The target was 50S ribosomal protein L30e.

Target sequence: MTVVEEIQSSIKSNKTIIGYNESITFIKTGKPKLVVVANNLPVSSRKEIEHNAKVGKIKLEVFDGTSRELGVICGKPYPVSAIVIKG

Starting minibinder sequence: GKYYRDSYDKDGKPEDYLFEDKNSEAYKRQKKVAKILDKILKKIYDAKSEKEVKKLMKEFRKQAKKAGQSEKDIEGNLEYIEIVGDKVLEENQ

Co-folded model of the target and the binder:
Amino acid sequence: MTVVEEIQSSIKSNKTIIGYNESITFIKTGKPKLVVVANNLPVSSRKEIEHNAKVGKIKLEVFDGTSRELGVICGKPYPVSAIVIKG
Amino acid sequence: GKYYRDSYDKDGKPEDYLFEDKNSEAYKRQKKVAKILDKILKKIYDAKSEKEVKKLMKEFRKQAKKAGQSEKDIEGNLEYIEIVGDKVLEENQ
Repeated sequence: MTVVEEIQSSIKSNKTIIGYNESITFIKTGKPKLVVVANNLPVSSRKEIEHNAKVGKIKLEVFDGTSRELGVICGKPYPVSAIVIKG
Repeated sequence: GKYYRDSYDKDGKPEDYLFEDKNSEAYKRQKKVAKILDKILKKIYDAKSEKEVKKLMKEFRKQAKKAGQSEKDIEGNLEYIEIVGDKVLEENQ
């Protein structure tokens, strides 16, 4: 299953946290299955979410597209820099 | 190719897969707000302080609300504007 297929499946089953800040919060307080970030996430923001994912032993993948394209995948009319799949 | 506008897909086309009718008010609103976002982001790239970024975020909220975007979707755009602004300020420090 591709990252895109996994994202779309999680949205259909209502198991997605959408947003950079919301994703970091869930990484700290929950047990995400996967963190996905846009490929244009600024370095400082990327380091922050990667650090939190590493501490929590959470798999992180980079979506092969911009925050704009990730927003489209998530069905949002705004750029989305990060999401969490809850599992 | 590189794109400076976040309101279009990777092929330079409007984001319309959520809107089955390109003549709909939702599609027209999305295009209008995308143009507002582009204008604000151009100014963010010249921002010199966090105060200026927050001023631009307030301006985006005002214009997007006038264009009819929901508060939830406005917050999504504001998060992106802030992420870009933080990057710009960090690079200028």

Every structure here was predicted, and every binding outcome was inferred from those predictions rather than measured.

## Mutant 1: E15H + L37R

With E15H + L37R, the modelled interface deteriorated sharply. The binder's Leu37, on helix 2, had rested against target Pro79, while Glu15, on helix 1, had no regular partner. The mutant could not be placed reliably on the target. Putting a charge into a nonpolar contact was a plausible cause, though the two mutations were not separated.

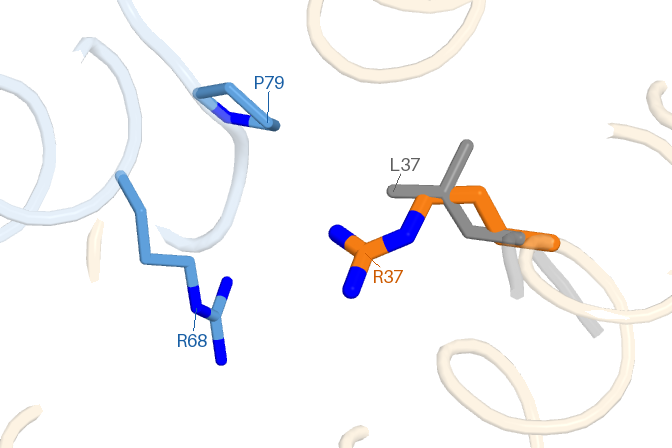
L37R overlaid on the parent's pose near target Arg68 and Pro79, with the old side chain in gray, the new one in orange and target residues in blue. Only one of the repeated predictions is pictured each time, with dashes for its possible hydrogen bonds; the text goes by what most predictions agree on, which may be fewer bonds.

## Mutant 2: V84I

V84I made the modelled interaction much weaker. Val84, on the binder's helix 4, had no consistent contact with the target, and isoleucine is only one carbon larger. Even so, the prediction no longer settled on a binding position, a result the contacts did not explain.

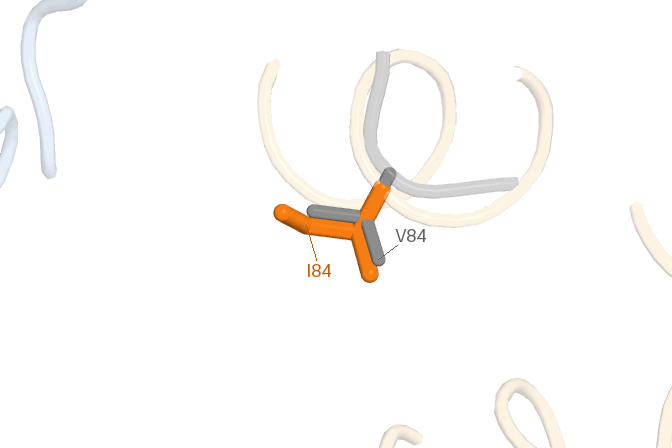
V84I overlaid on the parent's pose, with no target residue near enough to draw.

## Mutant 3: E79M

After E79M, the modelled interface deteriorated badly. The binder's Glu79, on helix 4, had lain against target Gly19 and Tyr20, hydrogen bonding to the backbone of Tyr20 and Asn21 and to the Asn21 side chain. Methionine cannot reproduce that network, and the mutant had no dependable placement. Those bonds probably outweighed any repulsion between Glu79 and the target's nearby Glu22.

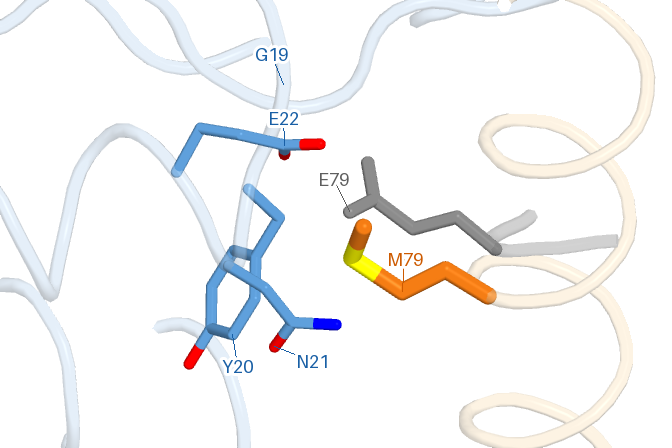
E79M on the parent's pose, beside target Gly19, Tyr20, Asn21 and Glu22.

## Mutant 4: D73L + I83Y

D73L + I83Y gave a far weaker modelled interaction, with no clear bound arrangement. On the binder's helix 4, Asp73 had met target Pro77 and Tyr78, and Ile83 had nestled against target Tyr20 and Pro42. Leucine removed a charge at one site and tyrosine added bulk at the other. Either could have spoiled the fit.

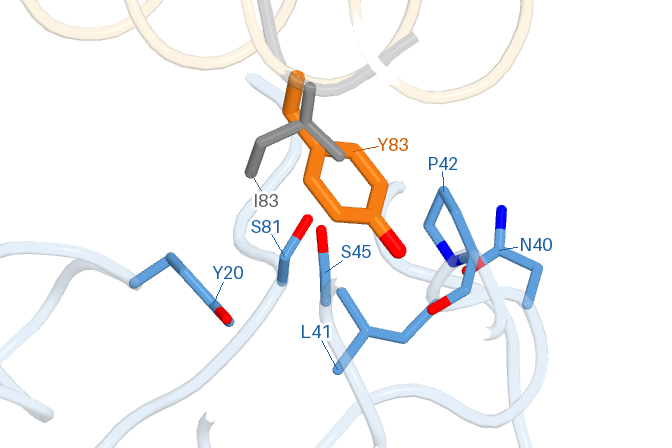
I83Y on the parent's pose, among target residues including Tyr20, Leu41 and Pro42.

## Mutant 5: S7M + D73W

The pair S7M + D73W caused a large deterioration in the modelled interface, leaving the binder's position uncertain. Its loop residue Ser7 had made no lasting target contact, so suspicion fell on the swap of small, charged Asp73 for bulky tryptophan beside target Pro77 and Tyr78. An effect of the loop mutation could not be excluded.

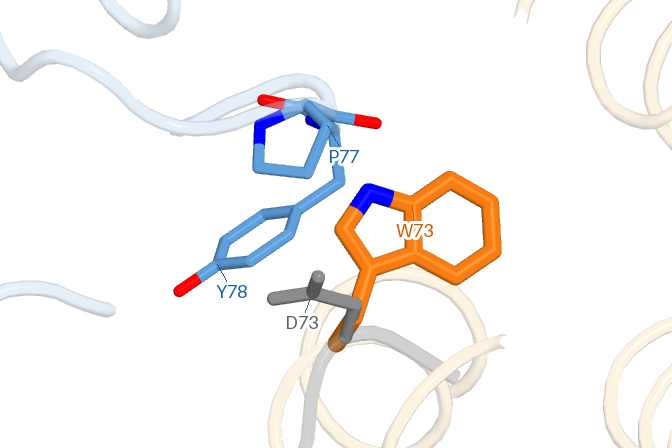
D73W on the parent's pose, next to target Pro77 and Tyr78.

## Mutant 6: D73H + E79L

With D73H + E79L, the modelled interaction got much weaker, and no trustworthy complex emerged. Helix 4 lost two acidic side chains, one facing target Pro77 and Tyr78, the other bonded to target Tyr20 and Asn21. Leucine's side chain cannot hydrogen bond, so the result echoed E79M, although the histidine may also have contributed.

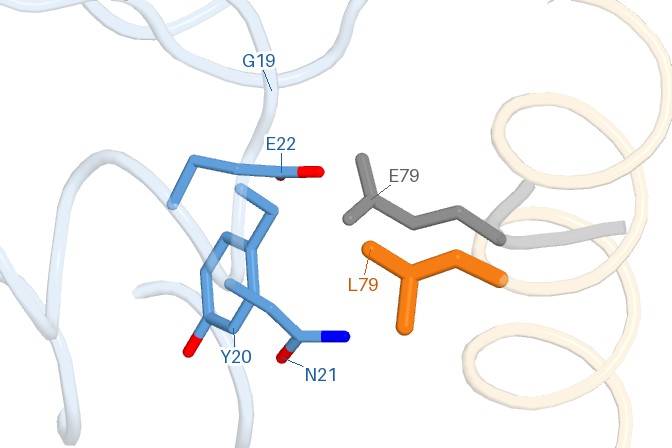
E79L on the parent's pose, alongside the target stretch from Gly19 to Glu22.

## Mutant 7: D9G + Q30A

D9G + Q30A improved the modelled interface greatly. Neither the binder's Asp9, in a loop, nor its Gln30, on helix 2, had consistently touched the target. Gly9 still had no steady partner, and Ala30 only grazed target Pro77. However, the binder shifted, and its Leu18 came to rest against that proline.

A smaller residue at position 30 may have allowed this nonpolar contact, or glycine may have let the loop adjust. Both mutations were carried forward in the new parent sequence.

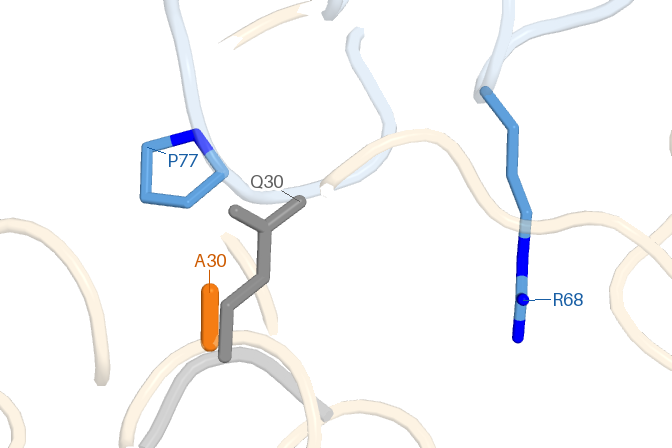
Q30A, shown with target Arg68 and Pro77.

## Mutant 8: Y80H + I83H

Introducing Y80H + I83H left the modelled interaction far weaker than that of the new parent sequence. The binder's Tyr80 had leaned on target Ser67 and Pro79, and Ile83, a helical turn away, on target Tyr20 and Pro42. With two histidines there was no convincing placement, perhaps because these more polar rings replaced the hydrophobic packing poorly.

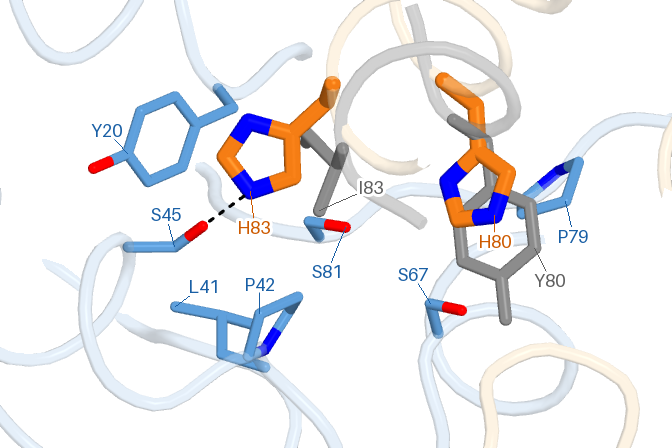
Y80H + I83H, with target residues including Tyr20, Pro42, Ser67 and Pro79.

## Mutant 9: N77V

N77V led to a steep deterioration of the modelled interface. Asn77, on the binder's helix 4, had sat against target Tyr78, whereas the valine mutant found no well-defined position. Valine branches close to the backbone and lacks asparagine's flat, polar amide, so either its shape or its chemistry may have been a poor match.

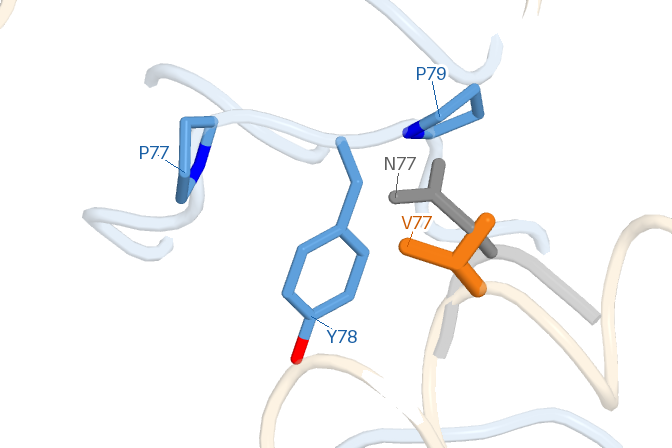
N77V beside target Pro77, Tyr78 and Pro79.

## Mutant 10: D11K + V84I

With D11K + V84I, the modelled interaction got stronger, and both mutations joined the parent sequence. Neither binder position, 11 in a loop or 84 on helix 4, had a steady target partner before or after, so direct contacts offered no explanation. V84I alone had been very damaging in the starting design, which suggested that its effect depended on, or was offset by, the other mutations now present.

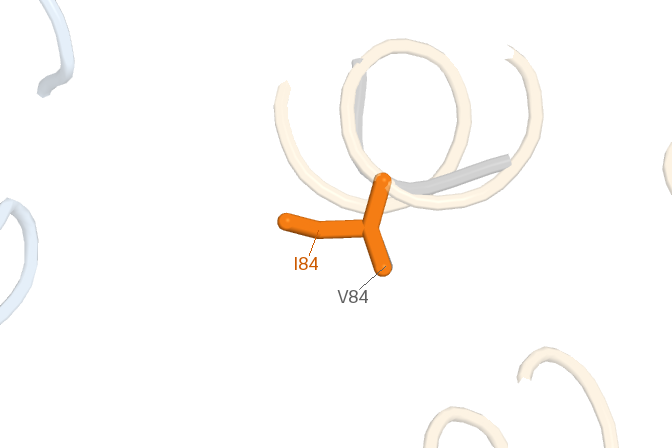
V84I, with no target residue close enough to show.

## Mutant 11: D38G + D73L

The modelled interface deteriorated severely under D38G + D73L, and the binder could no longer be positioned with any certainty. Its Asp38, on helix 2, had formed a salt bridge with target Arg68. Glycine cannot make that bridge and tends to loosen helices. Asp73 was also lost from beside target Pro77 and Tyr78, leaving two plausible causes.

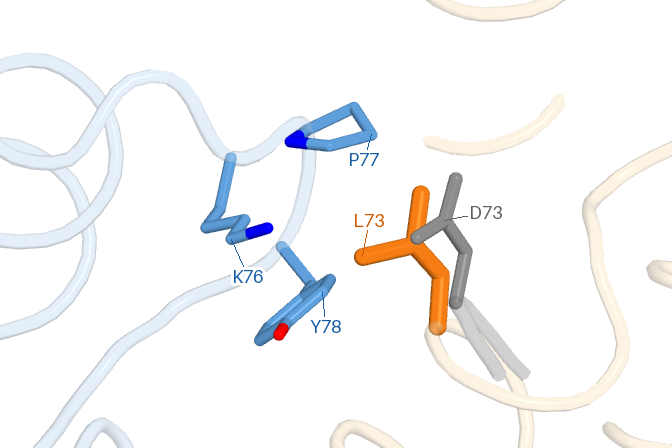
D73L on the parent's pose, near target Lys76, Pro77 and Tyr78.

## Mutant 12: D38S

On its own, D38S made the modelled interaction much weaker. The salt bridge to target Arg68 disappeared, the binder's new Ser38 found no regular partner, and the binder moved on the target. This mutant isolated position 38: a short, neutral hydroxyl was apparently no substitute for a negative charge opposite the arginine.

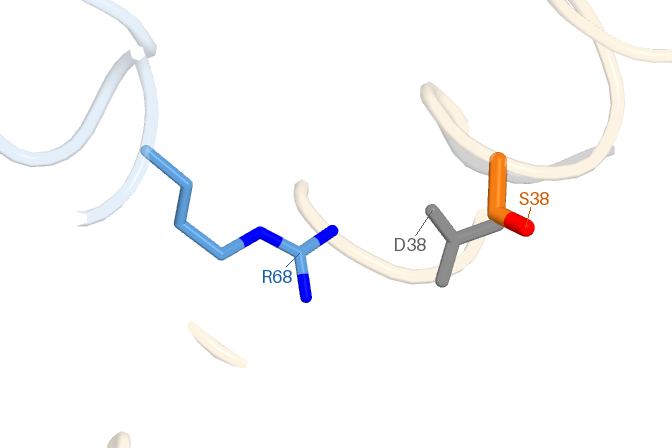
D38S opposite target Arg68.

## Mutant 13: P14D + A30W

P14D + A30W brought a major deterioration in the modelled interface. The binder's Pro14, on helix 1, had pressed against target Arg68 and Val72, while Ala30 had just brushed target Pro77. No reliable arrangement was found for the mutant. Aspartate may have been too polar beside the valine, or tryptophan too large for the space by Pro77.

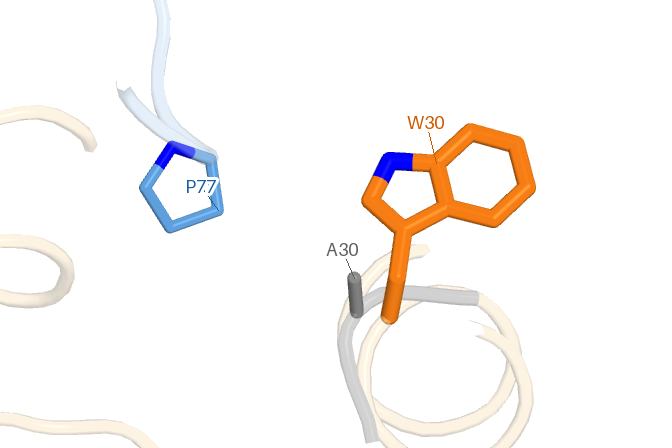
A30W on the parent's pose, next to target Pro77.

## Mutant 14: Y4F + E82R

Y4F + E82R weakened the modelled interaction. In the binder's opening loop, Tyr4 had contacted target Glu69, but Phe4, which lacks the hydroxyl, lay against target Asn40 instead. Position 82, on helix 4, had no persistent target contact with either charge. The relocated ring may have been responsible, though an indirect effect of the charge reversal remained possible.

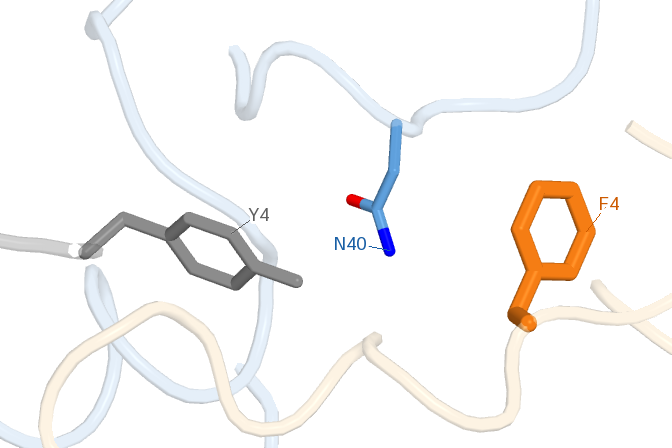
Y4F near target Asn40, with the parent binder overlaid on the mutant's pose.

## Mutant 15: Y4R + D38W

Combining Y4R + D38W made the modelled interaction far weaker and left the bound position unresolved. Arginine might seem a good partner for target Glu69, which the binder's Tyr4 had touched. But tryptophan removed the charge that paired with target Arg68, and D38S had already suggested how costly that loss could be.

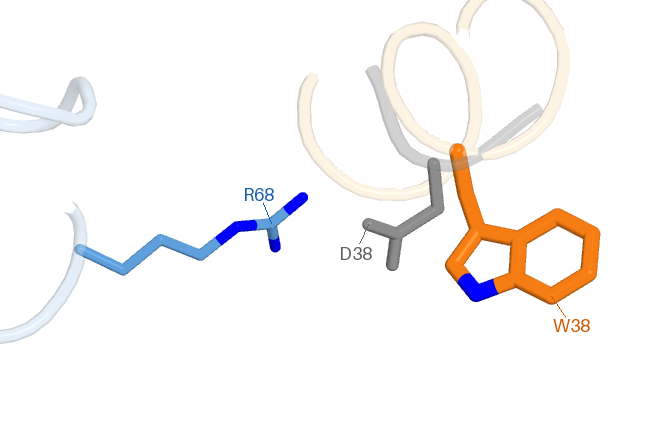
D38W on the parent's pose, beside target Arg68.

## Mutant 16: G9N + G76Y

Following G9N + G76Y, the modelled interface deteriorated heavily. Both binder glycines had only skimmed the target, loop residue Gly9 at Glu69 and helix 4 residue Gly76 at Tyr78 and Pro79. The mutant had no settled placement. A glycine near the target can mark a spot with little room, so tyrosine may have clashed, though asparagine could also have altered the loop.

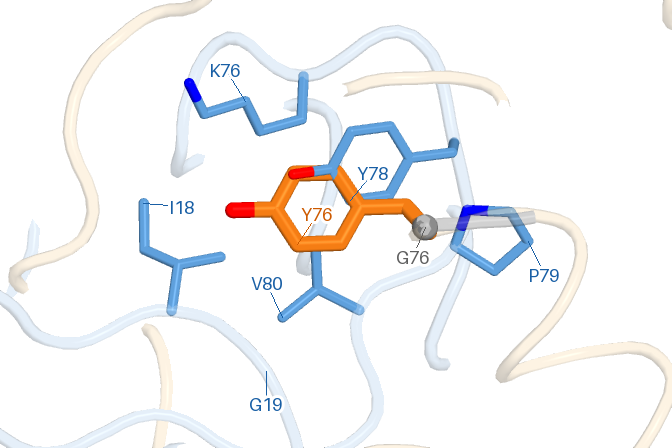
G76Y on the parent's pose, among target residues including Gly19, Tyr78 and Pro79.

## Mutant 17: E79L

E79L, this time alone, left the modelled interaction much weaker. The binder's Glu79 had still been hydrogen bonded to target Tyr20 and Asn21, and with leucine no credible complex was predicted. As with methionine, nonpolar bulk seemed unable to stand in for those bonds.

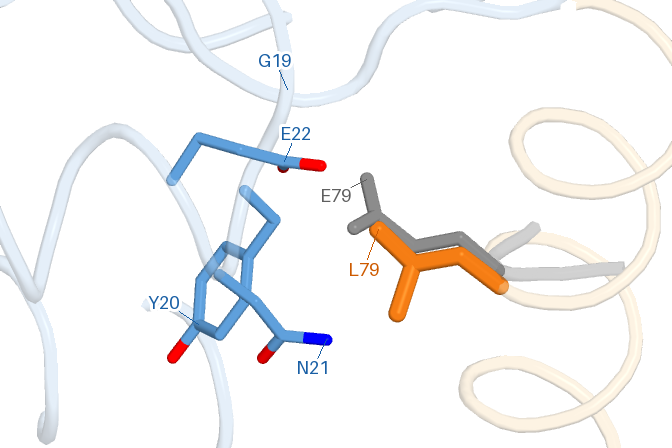
E79L overlaid on the parent's pose, with target Gly19, Tyr20, Asn21 and Glu22.

## Mutant 18: K87A

K87A improved the modelled interface and became part of the parent sequence. On helix 4, Ala87 kept the contact that lysine had made with target Pro42. The binder's Tyr3 also gained packing against target Asn40 and Pro42 and a hydrogen bond to the backbone of Leu41. Trimming the long, charged side chain probably made room for the tyrosine.

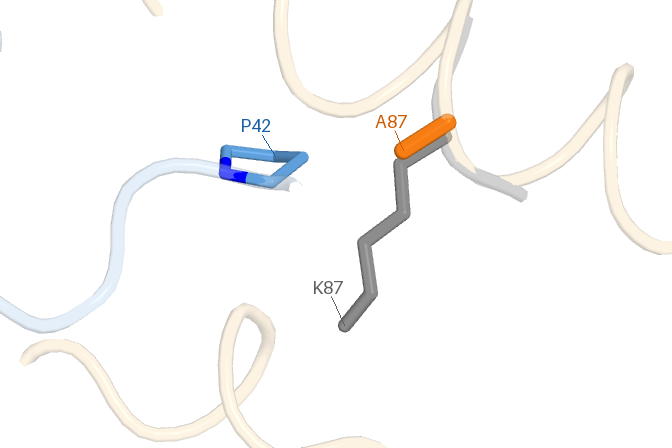
K87A next to target Pro42.

## Mutant 19: E79K

With E79K, the modelled interaction got far weaker. The binder's Lys79 formed a salt bridge with target Glu22, and its Tyr80 gained a hydrogen bond to target Ser67. However, the glutamate's bonds to target Tyr20 and Asn21 were gone, as were those from binder Tyr3 to the backbone of target Leu41 and Val43. Matching the neighboring charge apparently could not repay those losses.

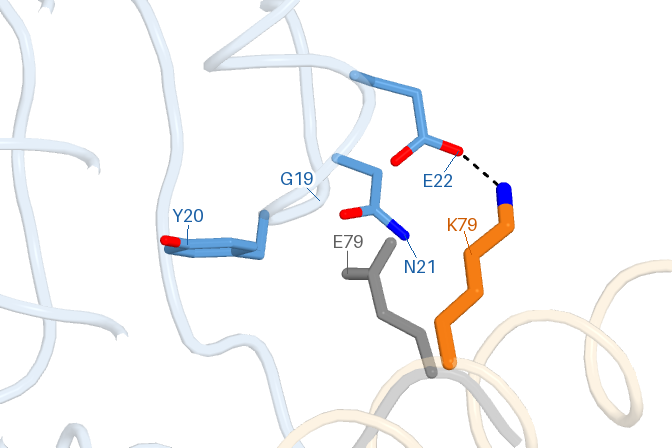
E79K with target Gly19, Tyr20, Asn21 and Glu22.

## What this target wants from a binder

The best design was mutant 18, carrying D9G + D11K + Q30A + V84I + K87A. Its modelled interaction was far stronger than that of the starting design, and its interface was predicted with confidence.

Final sequence: GKYYRDSYGKKGKPEDYLFEDKNSEAYKRAKKVAKILDKILKKIYDAKSEKEVKKLMKEFRKQAKKAGQSEKDIEGNLEYIEIIGDAVLEENQ

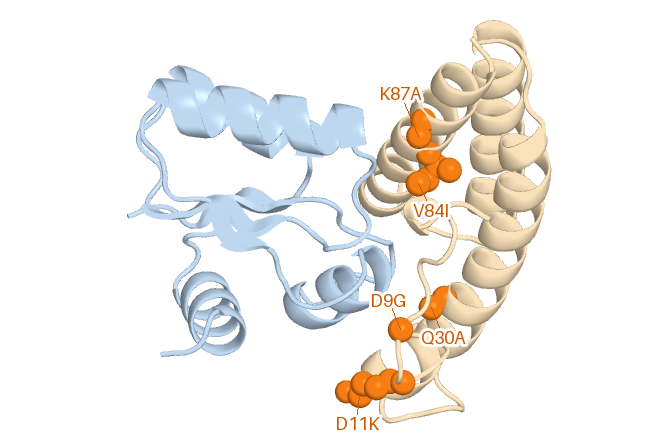
The final complex, with the target in pale blue, the binder in pale orange and side chains that differ from the start as orange spheres.

The predictions favored two acidic anchors on the binder: Glu79, hydrogen bonded to target Tyr20 and Asn21, and Asp38, paired with target Arg68. Single mutations supported both, and also favored asparagine over valine at position 77, against target Tyr78.

Around these anchors, the favored design covered the target's prolines with nonpolar and aromatic side chains. Binder Leu18 met Pro77, Leu37 and Tyr80 met Pro79, and Tyr3, Tyr4, Ile83 and Ala87 gathered around Pro42. The binder's Pro14 and Asp73 also looked worth keeping, although they, like Tyr4, Leu37, Tyr80 and Ile83, were only changed in double mutants.

Small residues were favored at binder position 87 and, on the less direct evidence of paired mutations, at 9, 30 and 76. The predictions argued against adding bulk at those sites, making the proline contacts more polar, or giving up either acidic anchor, even for a new salt bridge.